Scientist: The target is bacterial 7,8-dihydroneopterin aldolase: MMLELTQCLKANDPPRLRASETLYVIRLKNCAFYANHGVFDEEKALGQRFHVDVELHVNALQSLENDDIRGTIDYGAVFAAIERIVSGQRRFLIEALALDMAKALCHRFTQVEAAQVTIRKPNAPIRGVLDYVEVEVRWPFA

The starting design is a 72-residue minibinder: GRIITAKEILEYLEKNPSKEAKEFFKQQLRELLREAGSLPARKLIEAIDSMTDEELARAIEGAQKILEKRRQ

Modelled complex:
């Protein structure tokens, strides 16, 4: 593993406690939305429920050192960010929707080093019996 | 025929917040989805009992649009 010179001056050695290392995880679970994503024309017309899990890997060393509330992540803002995306541009693939969300979360919250977004489609139009279709996307990619 | 919009349905339910009113619209959606008959429609029937008022109203409008288009 390689560190930038500037990061080395702030991170301790050995090569484990670095500026980019996750200090804690935030999860929003089972966020429910109704939207029109999907490949079928009748999914566009009828809509269906989608459930979203979000897992944020947070590096907040500076905010922890300073006890700085401005460095914390507002869970309501996280929910609003995914809600805006699910209510926005219709996607054919829920994988694409999940990627949009994961990227947006990392962009909006600079303390977030990685986001994992899971989307469940319990009423997926599939011949057969199942509880739901689920996709999971992680950003950035490993 | 005239499509009853999701806004009209939701306004009705807000003014008439009874179990009977909501069950009436759930039954209307069931009938619309059975008539549509497609795979997405049949799967959505399974979700009706858990729908919020807004979800129910939106689904009813969408189902009407499907069936109106078929009357061509």

Where do the two meet?

Colleague: The site combines a helical patch of the target (E42, E43, A45, L46), strand residues (Y34, A35, Q48, R49) and loops (N36, F40, G47, N123 to G128). The binder's helix 3 lies against the target loop around P125, its helix 4 runs from target Y34 to the helical patch, and its helix 2 reaches target L46. All the structures and outcomes here are computed predictions for the interface, not measurements.

Scientist: What does A36I do, in the binder's helix 2?

Colleague: Predicted affinity rises sharply. The alanine has no consistent contact, while isoleucine brushes target E42 and L46. Binder S38 now packs against target E42, and binder R70 loses its salt bridge to that residue. The branched, nonpolar side chain may fill space beside the leucine and settle the neighboring loop, though the new contacts are light for such a gain. This variant becomes the template, the design that further edits are made on and compared with.

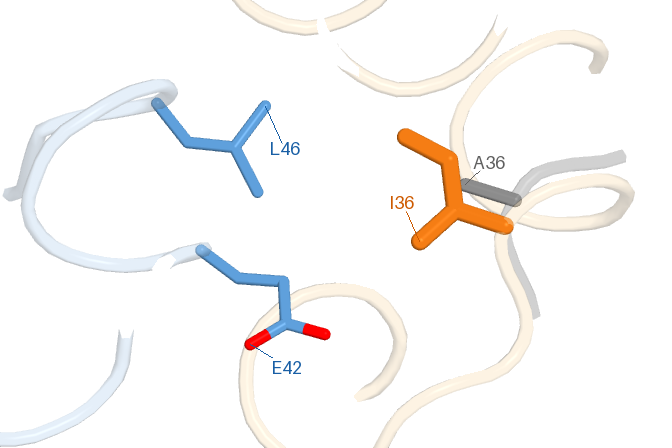
A36I with target E42 and L46, showing the old side chain in gray, the new one in orange and target residues in blue. In every panel, a dashed line is a polar contact in that particular model; the discussion ignores those that don't recur across predictions.

Scientist: And R70L, in helix 4?

Colleague: It ranks about the same. With its salt bridge already gone, the arginine only grazes target E42, and leucine makes no lasting contact. Binder K43 also loses its hydrogen bond to the target I126 backbone, at no evident cost. The template keeps R70, though its charge seems dispensable.

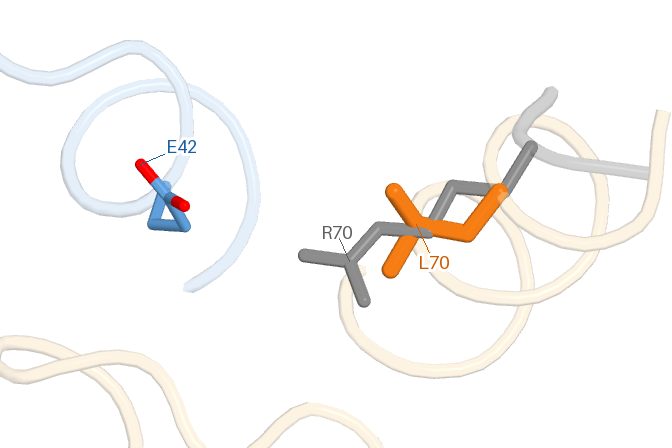
R70L beside target E42.

Scientist: How does A59K fare, in the same helix?

Colleague: It is computed to be highly unfavorable. The alanine lightly touches target Y34 and L46, and with lysine the complex can't be placed reliably, so there are no new contacts to interpret. A long, charged side chain plausibly fits poorly in a close, largely nonpolar space. A59 stays.

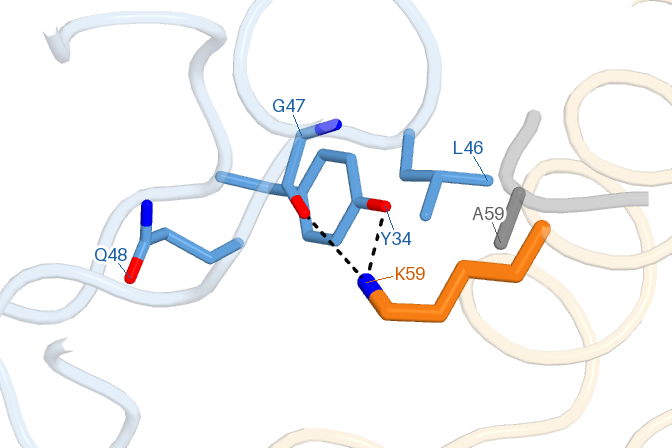
A59K with target Y34, L46, G47 and Q48.

Scientist: What about L39I, in helix 3?

Colleague: Predicted affinity holds level. Both isomers lie against target P125, I126 and R127, so this loop surface appears to accept either shape of hydrophobic side chain. The template keeps leucine.

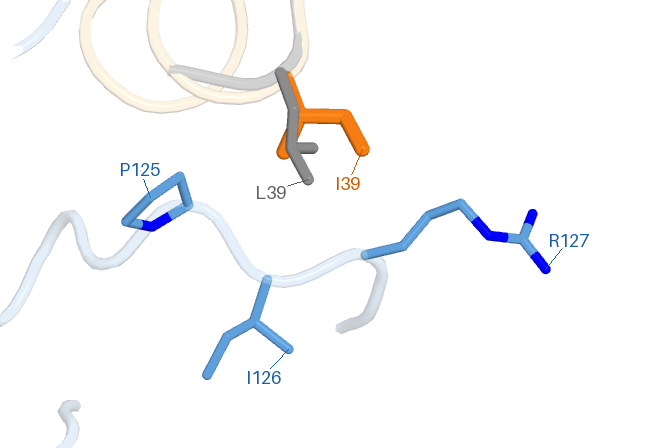
L39I with target P125, I126 and R127.

Scientist: What happens with R58V, in helix 4?

Colleague: The modelled interaction is essentially unchanged. The arginine hydrogen-bonds to the target in the starting design, but in this template it only skims target Y34, A35 and N36. Valine keeps a light touch on the tyrosine, so there seems little to lose in this setting. R58 remains.

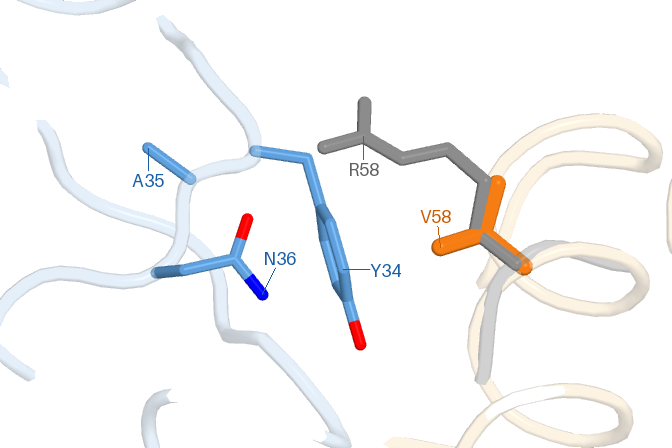
R58V near target Y34, A35 and N36.

Scientist: And G62F, one turn along?

Colleague: That variant ranks far worse. The glycine sits just within reach of target A45 and L46. Phenylalanine packs against target A45, but binder L33 loses its packing on target L46, and binder S38 and I66 lose theirs on target E42. The ring probably acts as a wedge where the absence of a side chain lets the helices approach closely. Glycine stays.

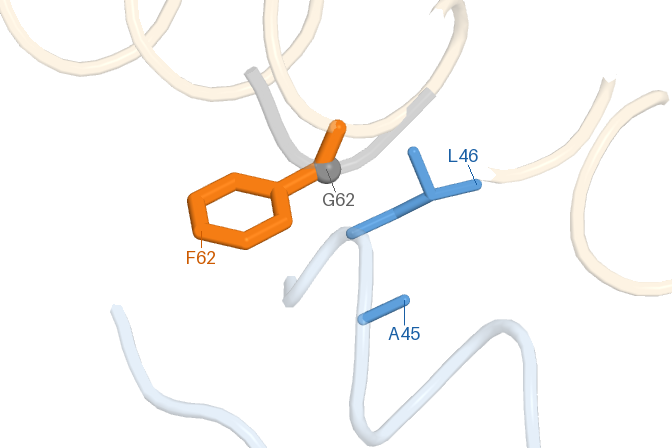
G62F with target A45 and L46.

Scientist: What does A41Q do, in helix 3?

Colleague: Predicted affinity falls steeply. The alanine makes slight contact with target L46, and the glutamine variant has no trustworthy bound arrangement. My inference is that a larger, polar side chain finds neither room nor hydrogen-bonding partners beside that leucine. The template keeps A41.

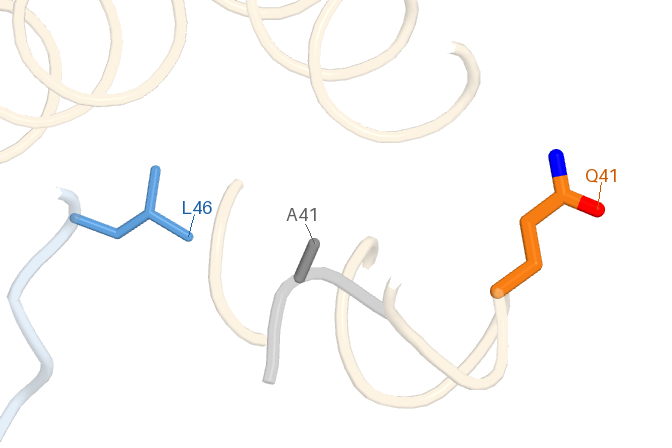
A41Q laid onto the earlier design's pose, beside target L46.

Scientist: How about L10A, in helix 1?

Colleague: The modelled interaction gets stronger. Neither leucine nor alanine makes a steady contact with the target, yet binder R58 now packs on target Y34 and hydrogen-bonds to its backbone, as in the starting design. Removing bulk might subtly shift the binder's helices, but the contacts don't show how the effect travels. The edit is carried forward, making A36I/L10A the template.

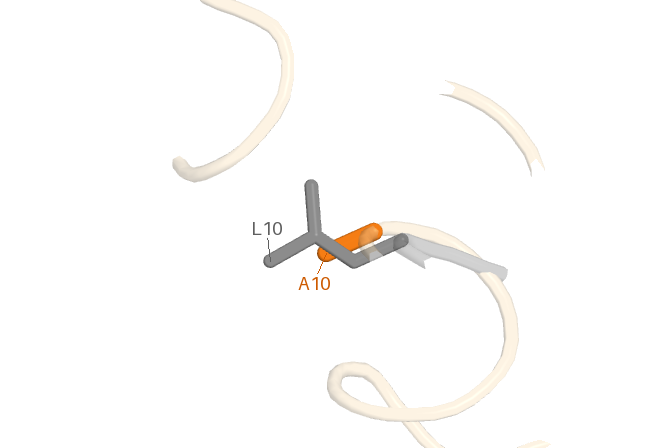
L10A, with no target residue close enough to be drawn.

Scientist: What comes of E55N, in helix 4?

Colleague: It ranks much worse. Glutamate packs on target Y34 and forms a salt bridge with target R49, whereas the shorter, neutral asparagine keeps only the packing. The hydrogen bond from the binder S50 backbone to target R49 also disappears, along with binder R58's bond to the target Y34 backbone and binder S38's packing on target E42. The charge pair likely anchors this end of the interface, so E55 stays.

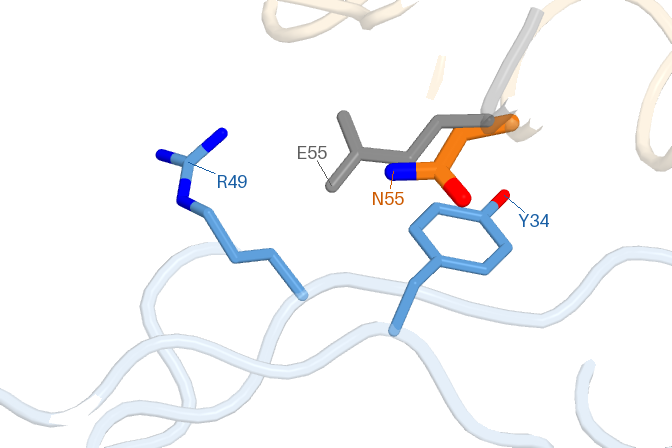
E55N with target Y34 and R49.

Scientist: And I4K, in the loop near the binder's N-terminus?

Colleague: It is computed to be neutral. Neither residue engages the target, which may be why trading a hydrophobic side chain for a charged one matters so little. The template is unchanged.

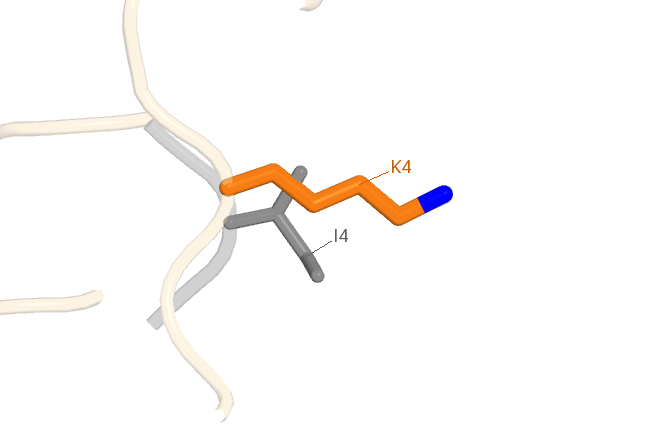
I4K, with no target residue near enough to show.

Scientist: What does P40M do, in helix 3?

Colleague: The modelled interaction gets much weaker. Proline nestles against target F40, E42 and P125. Methionine keeps the latter two and reaches target L46 and Q48, but leaves the phenylalanine. Binder R70 regains its salt bridge to target E42, while binder S38 loses its packing there, the binder K43 backbone loses its bond to target N123, and binder L44 comes off target Q48. The compact, rigid ring seems to seat this helix in a way a long, flexible chain can't. P40 is retained.

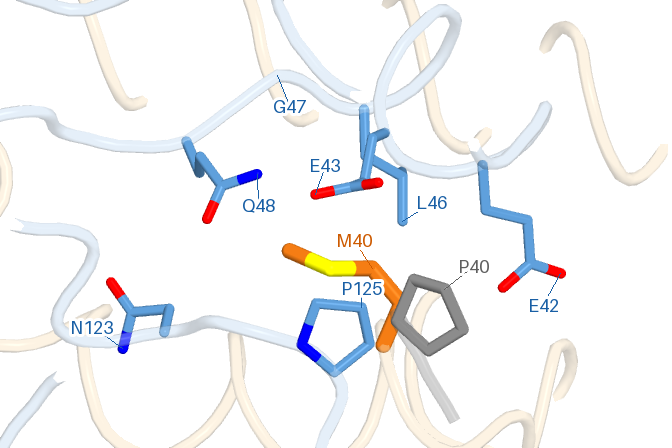
P40M among target E42, E43, L46, G47, Q48, N123 and P125.

Scientist: What about E46Q, further along the binder's helix 3?

Colleague: Predicted affinity stays about where it is. Glutamate and glutamine both just reach target N123, suggesting that the negative charge contributes little at this edge. The template keeps glutamate.

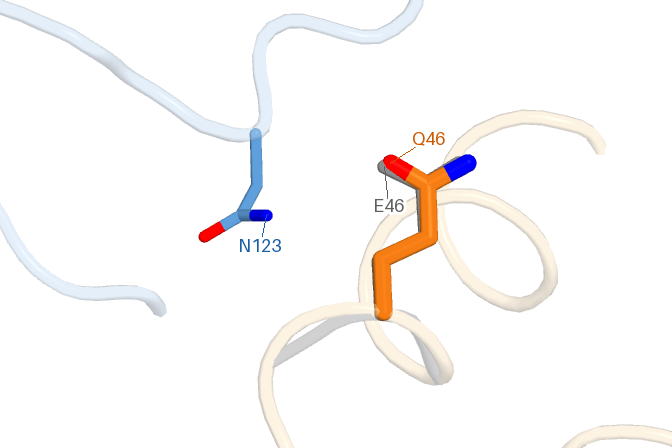
Binder edit E46Q beside target N123.

Scientist: And F24E, in helix 2?

Colleague: The ranking hardly moves, and F24 stays. Neither side chain has a persistent target contact. Replacing an aromatic ring with a charge could still affect the binder's own fold, which an interface comparison doesn't settle.

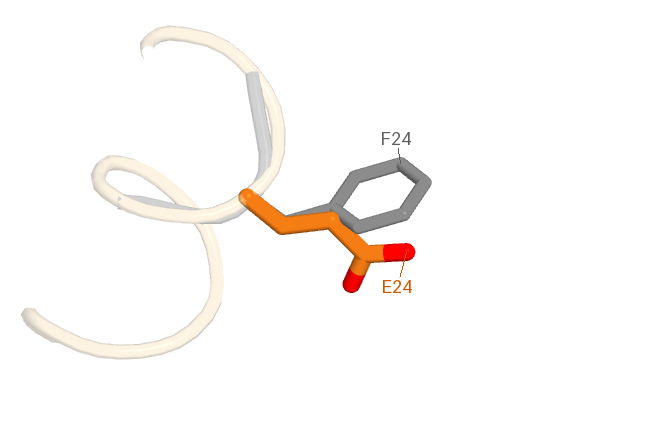
F24E, with no target residue close enough to appear.

Scientist: How does K43I fare, in helix 3?

Colleague: Predicted affinity falls. The lysine side chain hydrogen-bonds to the backbone of target I126 and G128, while its own backbone bonds to target N123. Isoleucine replaces all of these with packing on that asparagine. Binder S38 and R58 also lose their packing on target E42 and Y34, respectively. The loop's backbone carbonyls presumably suit a long hydrogen-bond donor, so lysine stays.

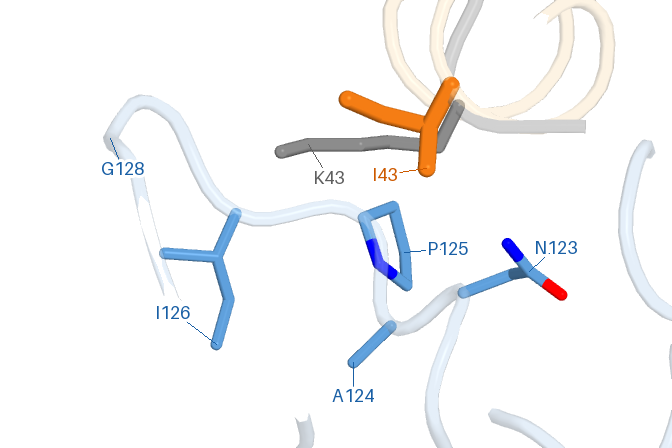
K43I with target N123, A124, P125, I126 and G128.

Scientist: What happens with E54Y, in helix 4?

Colleague: It ranks level with the template and isn't kept. The glutamate has no regular target contact, and tyrosine only brushes target Y34, while binder S38 loses its hydrogen bond to target E42. Bringing two aromatic rings near each other apparently yields no net benefit here.

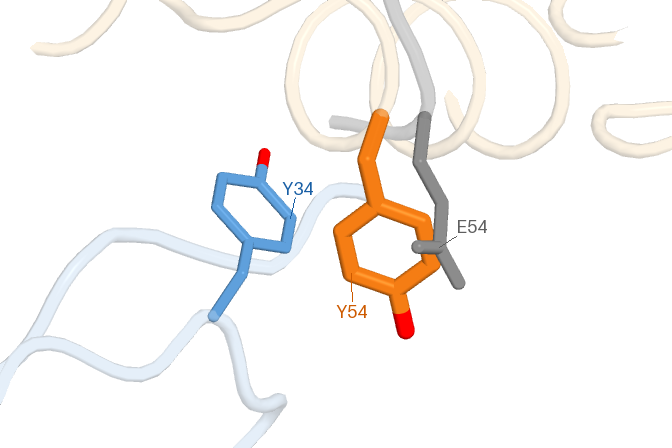
E54Y near target Y34.

Scientist: And A63M, in the same helix?

Colleague: This edit is computed to be strongly unfavorable. Alanine just touches target L46, whereas methionine packs against target E42, A45 and L46. Binder I36 gains packing on target E42, and binder M51 and A59 on target L46. However, binder S38 loses its packing on target E42, and binder R58 loses both its packing and its hydrogen bond at target Y34. The added bulk may tilt the binder, so extra contacts needn't mean a better fit. A63 remains.

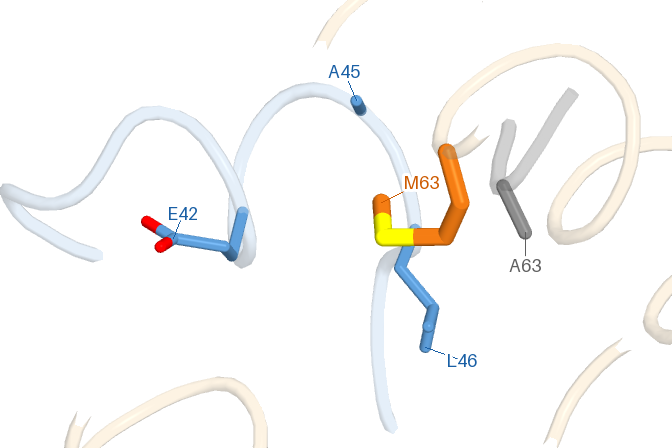
A63M with target E42, A45 and L46.

Scientist: What does K19P do, in helix 2?

Colleague: The modelled interaction is about as strong as before. Neither residue makes a steady target contact. Proline can disrupt a helix, but this position lies near the helix's start, where it is often tolerated. The template keeps lysine.

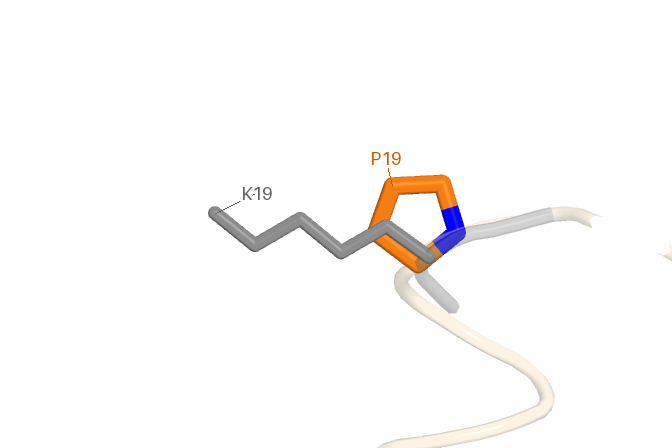
K19P, with no target residue near enough to be drawn.

Scientist: How about K43M, in helix 3?

Colleague: It ranks worse. Methionine preserves the bond from the binder's backbone to target N123, but its side chain can't donate hydrogen bonds to target I126 and G128. Since it roughly matches lysine's reach, and isoleucine also falls short, the charged amino group is probably what matters. K43 stays.

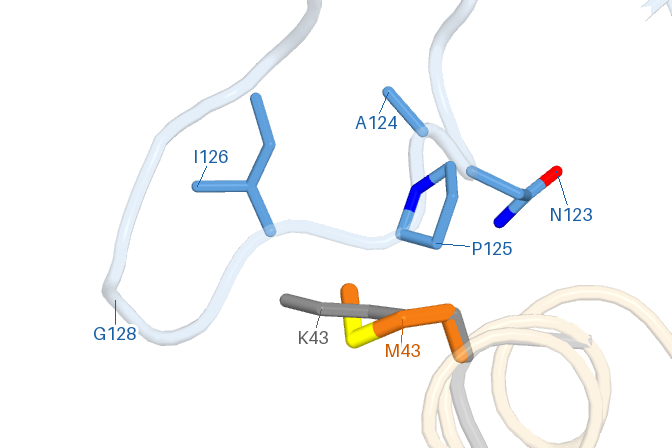
K43M with target N123, A124, P125, I126 and G128.

Scientist: And L33F, in helix 2?

Colleague: Predicted affinity falls a long way. Both residues pack against target L46, and binder L44 gains contact with target N123, but binder R58 loses its packing and hydrogen bond at target Y34. The larger, flat ring may shift the binder's seating, although these contacts only partly explain so large a drop. Leucine is kept.

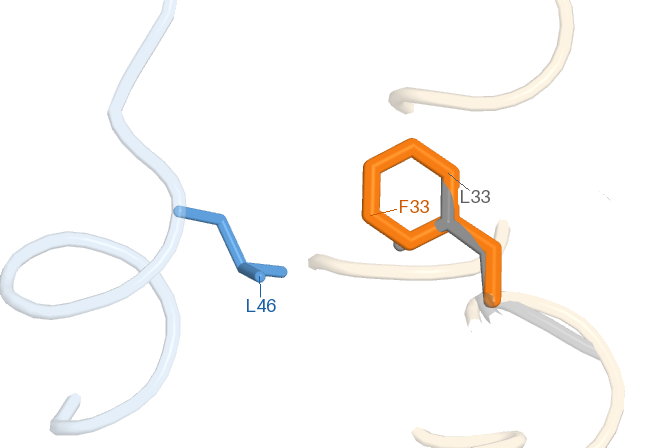
L33F beside target L46.

Scientist: Which design comes out best overall?

Colleague: A36I/L10A ranks far better than the start, and its interface is predicted with confidence. Its sequence is: GRIITAKEIAEYLEKNPSKEAKEFFKQQLRELLREIGSLPARKLIEAIDSMTDEELARAIEGAQKILEKRRQ

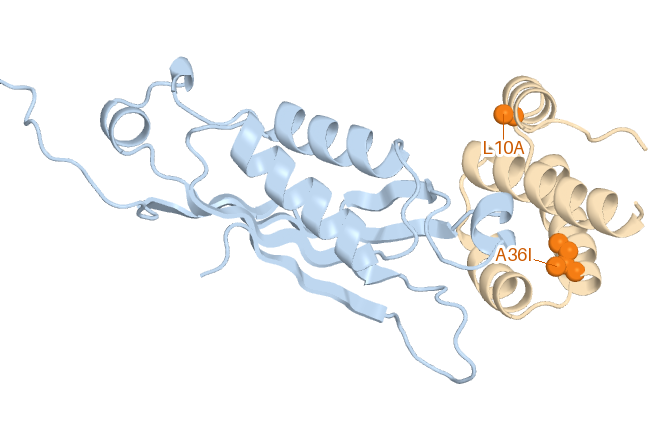
The whole final complex, with the target in pale blue, the binder in pale orange and the side chains that differ from the start as orange spheres.

Scientist: So what does this target want from a binder?

Colleague: The predictions favor a close, nonpolar fit around target L46. Binder L33, L44 and I66 pack there, and isoleucine at binder position 36 brings the largest gain. Binder A41, A59, G62 and A63 appear to need small side chains, since each enlargement tried ranks far worse, as does an aromatic ring at binder position 33.

At the target loop around P125, they favor a compact proline at binder position 40, leucine or isoleucine at 39, and lysine at 43 to hydrogen-bond to the loop's backbone. At the other end, they favor glutamate at binder position 55, paired with target R49. Alanine at binder position 10 helps indirectly, perhaps through binder R58's contacts with target Y34, though valine at 58 makes little difference in the earlier template.

Binder positions 4, 19, 24, 46, 54 and 70 tolerate the edits tried. The changes to avoid, by these predictions, are crowding target L46, replacing binder P40 with a long chain, and removing the charged groups of binder K43 or E55.